Student: The target is XisI protein from Cyanophyceae: MEPQPSTSLTQHIQPNEMVPIEICQQAIIETLLESIPVNLIPDTLQVVSVFDRQRDRYQLLCQGWVKEEKRVFYPVIHIEIIHGKVWIQHNQSDLDIGEALSNHGIPKSQIVLGLYPPSIRQLNPTYAVQH

The starting minibinder is: SKEESKRIFKIYHFLYKTFSRLQRILILDDSKKPEVAKVLRALYKKFGEYFDEPLREEFDSIMKKAEQ

The two are predicted to dock like this:
Amino acid sequence: MEPQPSTSLTQHIQPNEMVPIEICQQAIIETLLESIPVNLIPDTLQVVSVFDRQRDRYQLLCQGWVKEEKRVFYPVIHIEIIHGKVWIQHNQSDLDIGEALSNHGIPKSQIVLGLYPPSIRQLNPTYAVQH
Amino acid sequence: SKEESKRIFKIYHFLYKTFSRLQRILILDDSKKPEVAKVLRALYKKFGEYFDEPLREEFDSIMKKAEQ
Repeated sequence: MEPQPSTSLTQHIQPNEMVPIEICQQAIIETLLESIPVNLIPDTLQVVSVFDRQRDRYQLLCQGWVKEEKRVFYPVIHIEIIHGKVWIQHNQSDLDIGEALSNHGIPKSQIVLGLYPPSIRQLNPTYAVQH
Repeated sequence: SKEESKRIFKIYHFLYKTFSRLQRILILDDSKKPEVAKVLRALYKKFGEYFDEPLREEFDSIMKKAEQ
């Protein structure tokens, strides 16, 4: 006796596919390198990358001098991979990093907005919530 | 309310981005201190009810730098 085919269209959409860590690492590096400005103002500043693939810490730094007198040194962006999820821990740029990472193939359900408190992360369930 | 949660998130996201931009301005150009302080006061007047403790701490930190 064959089971009846179901035409129920309450489709079970599971936003749960996690990409492998190597895909995440590549997407993070490409996203960050593409975000480095071509022409900084003033031109005595530079944005440099610090990528640690062994520990999965990826950072852009802005460094230099303004008017030969003021030392500038600050993190622009800091991203980590923790337990298979991509954590946006810091963003001092105008880039929407969550969208940029998603465009490079990391599903938003695998991205954590670590720059926000957990109570704020819960307000946007498109991204993962992780502690 | 799902719509209210989305609105609160968008306001928080906007405040975070705006605070980050103001902080960057102060890093790069000390002559902008009065303007940054003025913008911070306007943001507090309009959105102060949305400041949680982390946002309030960030606001105070940027304001202190702008008023030095």

Tutor: All structures here are models, and every effect on binding is a computed estimate, untested by experiment.

Student: What happens in the opening round, with Y12L and D30R?

Tutor: The pair is far inferior to the start by the score. The binder's Tyr12 lies against target Tyr116, Pro117 and Ile120, while leucine reaches only Ile120. Binder Asp30 forms a salt bridge with target Lys70, whereas arginine puts two positive charges together. Either swap could be costly, and the start remains the running best.

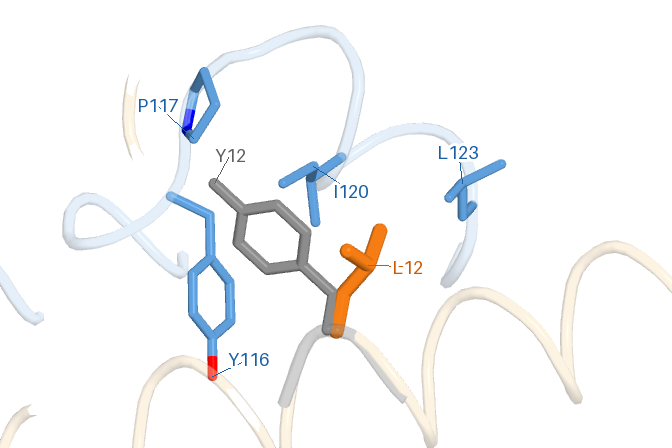
Y12L beside target Tyr116, Pro117, Ile120 and Leu123, with the old side chain gray, the new one orange and target residues blue. In every panel, a dashed line is a polar contact in that particular model; some don't hold up in repeat predictions, and the text doesn't count them.

Student: How about S20T with L26F?

Tutor: The score rates it inferior. Threonine rests against target Gln92, which serine only grazes. Binder position 26 hydrogen-bonds to target Lys70 through its backbone, so phenylalanine keeps that bond and adds no contact. The contacts don't explain the decline.

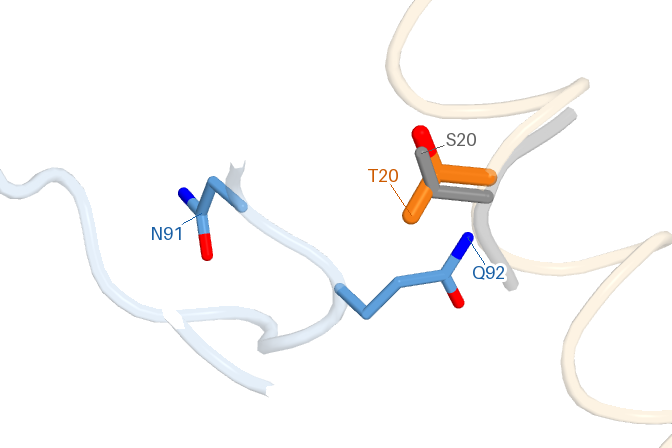
S20T with target Asn91 and Gln92.

Student: And S5G with F9T?

Tutor: That is far inferior. The binder's Phe9, in its first helix, nestles among target Leu113, Tyr116, Ile120, Leu123 and Asn124, and threonine retains only Asn124. Losing that largely hydrophobic packing is a likely cause, though glycine also nearly lets go of target Leu123 and tends to destabilize helices.

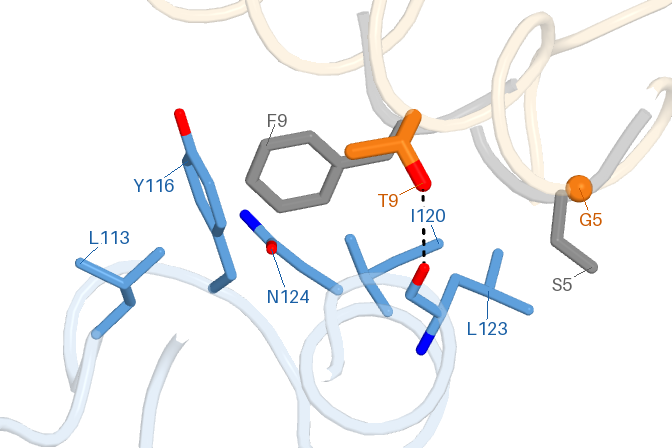
F9T and S5G with target Leu113, Tyr116, Ile120, Leu123 and Asn124.

Student: What do S5D and L28V do?

Tutor: They are superior by the score, making this the running best. Aspartate keeps serine's contact with target Leu123. Binder Leu28 only skims target Leu45, Val66, Lys70 and Val72, while the shorter valine settles against Pro42. That may be a snugger fit, but neither swap is tested alone.

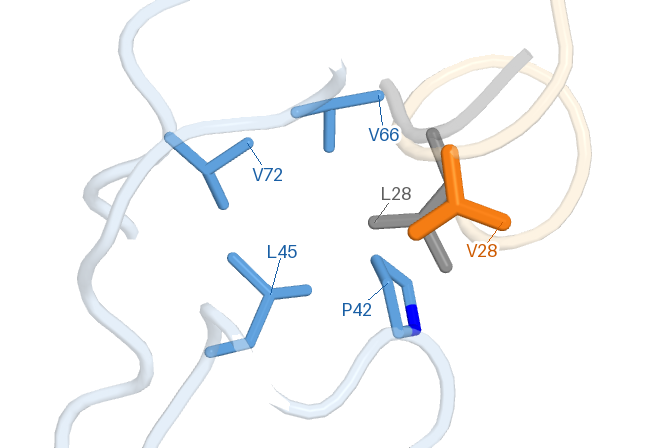
L28V with target Pro42, Leu45, Val66 and Val72.

Student: Building on that, what about Y16H, S20N and I62V?

Tutor: The score is about level, so none is kept. Histidine holds target Tyr116 but loses Leu115. Asparagine's amide extends serine's hydrogen bonding with target Gln92 to the backbone of Asn91, perhaps compensating. Binder position 62, in the third helix, has no lasting target contact either way.

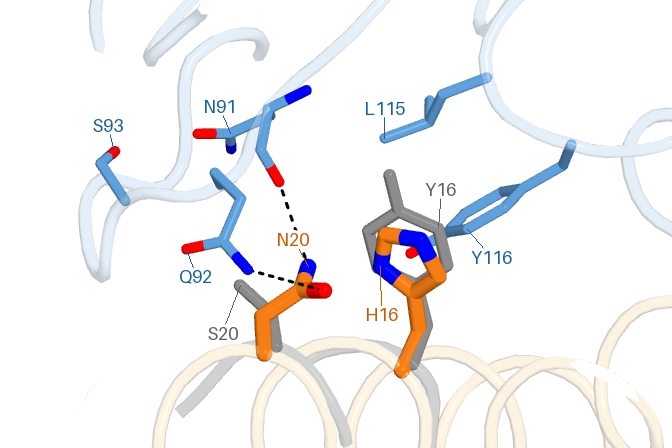
S20N and Y16H with target Asn91, Gln92, Ser93, Leu115 and Tyr116.

Student: How does a round of D5N, Y16M and V28I fare?

Tutor: It comes out inferior. Asparagine still meets target Leu123, but methionine gives up Leu115, and isoleucine only brushes Pro42 and its neighbors. Looser packing may be responsible, though the swaps can't be separated.

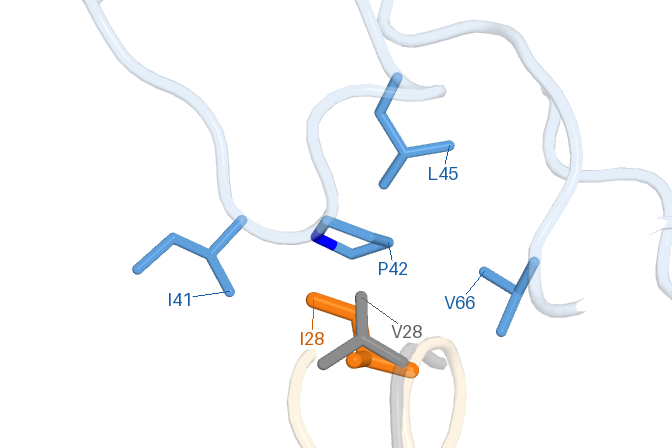
V28I with target Ile41, Pro42, Leu45 and Val66.

Student: What about D5E with F9M?

Tutor: By the score, it is far inferior to the running best. Glutamate stays on target Leu123. Methionine keeps Tyr116, Ile120 and Leu123 but misses Leu113 and Asn124, and binder Val28 slips off target Pro42. A flexible chain probably fills this patch less well than a broad ring.

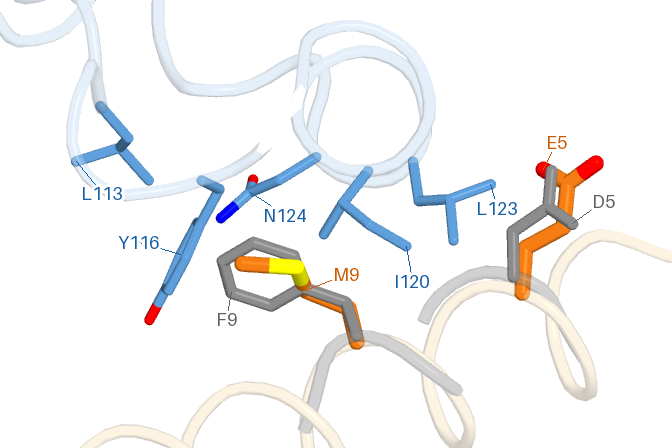
F9M and D5E with target Leu113, Tyr116, Ile120, Leu123 and Asn124.

Student: Suppose we pair Y16H with Q23E?

Tutor: The result is essentially a tie, and neither carries forward. Histidine again loses target Leu115. Glutamate hydrogen-bonds to target Gln92, which glutamine hardly reaches, and binder Lys17 engages target Asp94. These polar additions yield no net predicted gain.

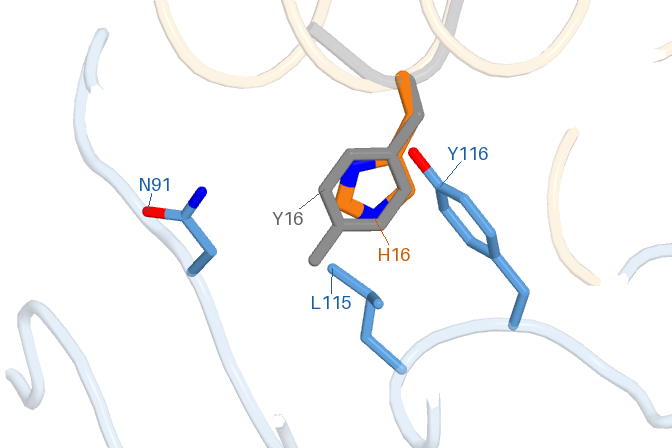
Y16H with target Asn91, Leu115 and Tyr116.

Student: And D5T with I27W?

Tutor: That pair scores as far inferior. Threonine preserves the contact with target Leu123. Binder Ile27 sits on Val72 and Tyr74 of the target's strands. Tryptophan keeps Tyr74 and the backbone bond to Lys70, but trades Val72 for Gln92. It may be too bulky, although threonine could contribute.

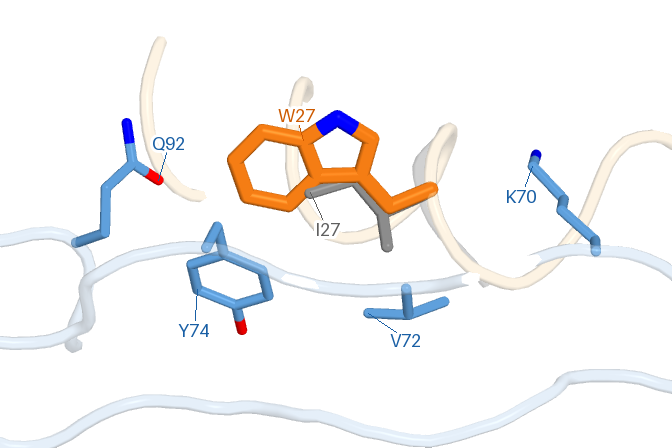
I27W with target Lys70, Val72, Tyr74 and Gln92.

Student: Where do D5V and Y16Q land?

Tutor: Far inferior by the score. The old side chains touch target Leu123, Leu115 and Tyr116, but this variant cannot be placed reliably on the target, so there are no trustworthy new contacts to explain it.

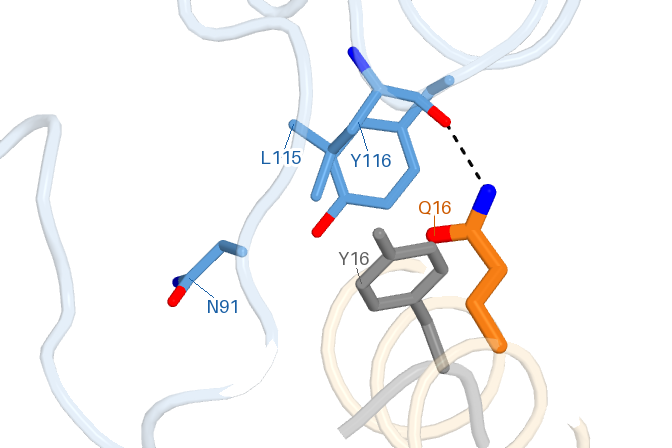
Y16Q with target Asn91, Leu115 and Tyr116.

Student: What comes of V39A and P54H?

Tutor: The score hardly moves, and the running best stands. Binder position 39, in the second helix, has no stable target contact before or after. Histidine forfeits only proline's faint touch on target Pro117, so there seems little to lose.

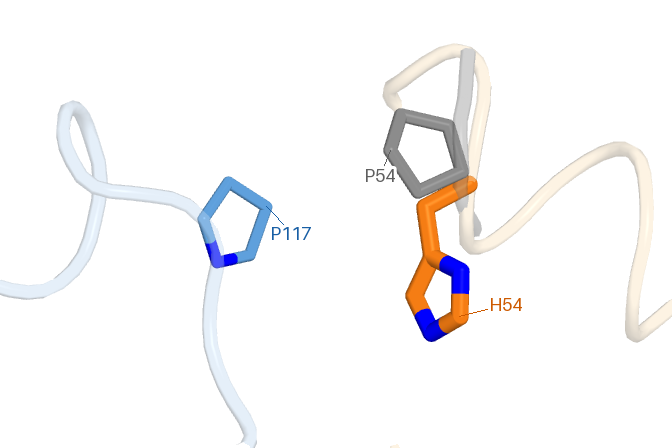
P54H with target Pro117.

Student: What about Y16H and S20N by themselves?

Tutor: They are on a par with the running best and aren't kept. As before, histidine loses target Leu115 while asparagine bonds to Asn91 and Gln92. Matching the earlier round suggests that I62V matters little.

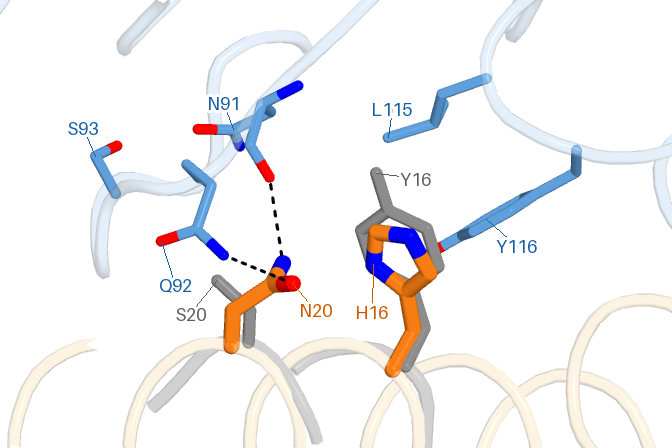
Y16H and S20N with target Asn91, Gln92, Ser93, Leu115 and Tyr116.

Student: How do H13Q, Y16H and R56I do together?

Tutor: The trio is superior by the score and becomes the running best. Glutamine drops binder His13's hydrogen bond to target Tyr116, only grazing it and Asp96. Here His16 keeps both target Leu115 and Tyr116, and binder Lys17 leans on target Asp94. Binder position 56 stays clear of the target. Earlier Y16H rounds are ties, so its partners may matter, but the contacts don't single out a cause.

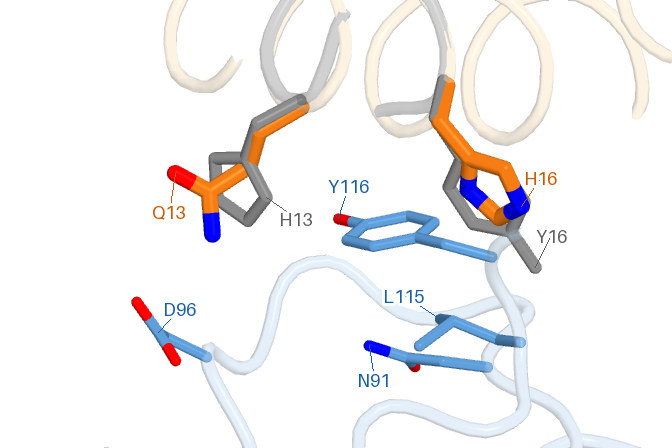
Y16H and H13Q with target Asn91, Asp96, Leu115 and Tyr116.

Student: From there, what about V28I and D52N?

Tutor: The score finds them inferior. Isoleucine still meets target Pro42, and binder loop position 52 remains at the fringe of target Pro117 and Ile120. The contacts offer no explanation, though both rounds containing V28I do poorly.

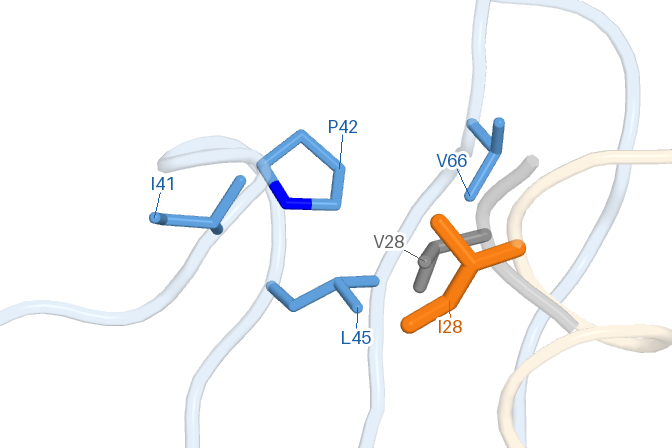
V28I with target Ile41, Pro42, Leu45 and Val66.

Student: And H16E with D52W?

Tutor: Also inferior. Glutamate keeps histidine's packing and adds a hydrogen bond to target Tyr116. Tryptophan covers target Tyr116, Pro117 and Ile120, going well beyond aspartate's light touch. But binder Tyr12 shifts from target Tyr116 and Pro117 toward Leu123, and binder Lys17 leaves target Asp94. The new ring may be displacing a useful one.

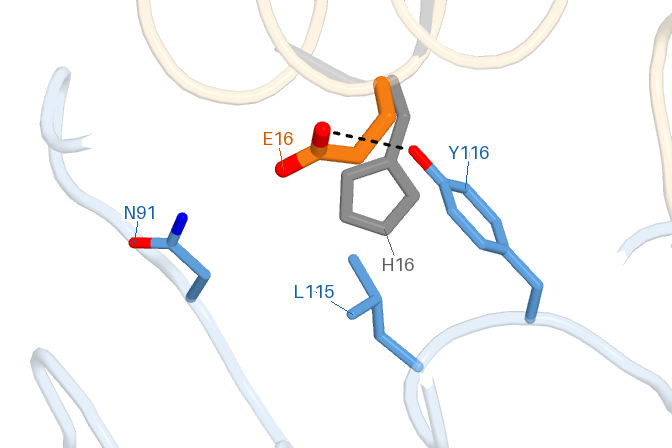
H16E with target Asn91, Leu115 and Tyr116.

Student: What do H16S, Q23S and I27V give?

Tutor: A roughly unchanged score, so they aren't adopted. Binder Ser16 loses target Leu115 and scarcely reaches Tyr116, while position 23 stays marginal to target Gln92. Valine loses target Tyr74 but keeps Val72 and the backbone bond to Lys70. The lost contacts appear dispensable in this combination.

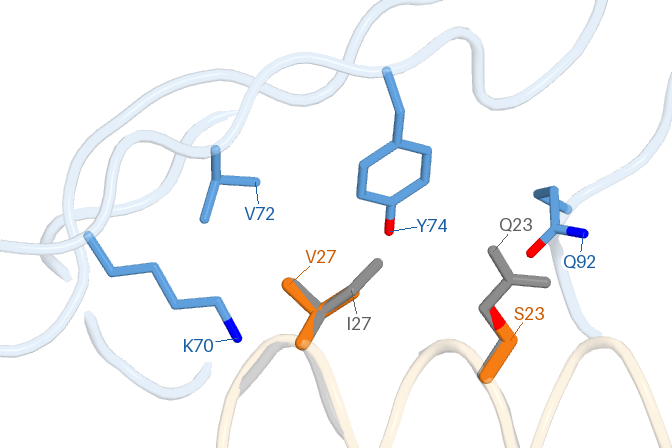
I27V and Q23S with target Lys70, Val72, Tyr74 and Gln92.

Student: Which design is best overall?

Tutor: The one carrying S5D, H13Q, Y16H, L28V and R56I, which is superior to the start by the score and has a confidently modeled interface: SKEEDKRIFKIYQFLHKTFSRLQRILIVDDSKKPEVAKVLRALYKKFGEYFDEPLIEEFDSIMKKAEQ

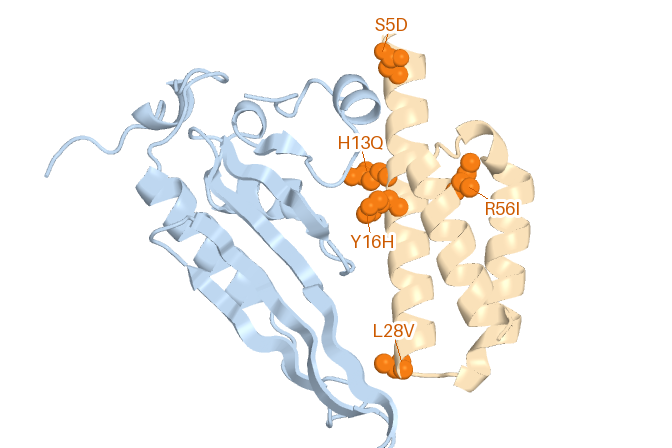
The final complex, with the target pale blue, the binder pale orange and side chains that differ from the start as orange spheres.

Student: So what does this target want from a binder?

Tutor: The predictions favor aromatic rings at binder positions 9 and 12, over the target's patch around Tyr116 and Ile120, with binder Ile8 against target Leu123. They favor compact hydrophobic side chains further along: isoleucine or valine at 27 on target Val72, and valine at 28 on Pro42.

The best model also pairs binder Arg21 and Arg24 with target Asp94, a pairing no swap tests, and binder Asp30 with target Lys70, which the binder's backbone at 26 and 27 also holds. Binder position 16 tolerates tyrosine, histidine or serine, and position 20 suits serine or asparagine for hydrogen bonding to target Gln92. Every round replacing binder Asp5 fares worse, though always alongside other swaps.

With the same caution about combined swaps, the predictions argue against losing either ring, placing positive charge beside target Lys70, or putting tryptophan at binder position 27 or 52. Extra contacts alone do not reliably improve predicted binding.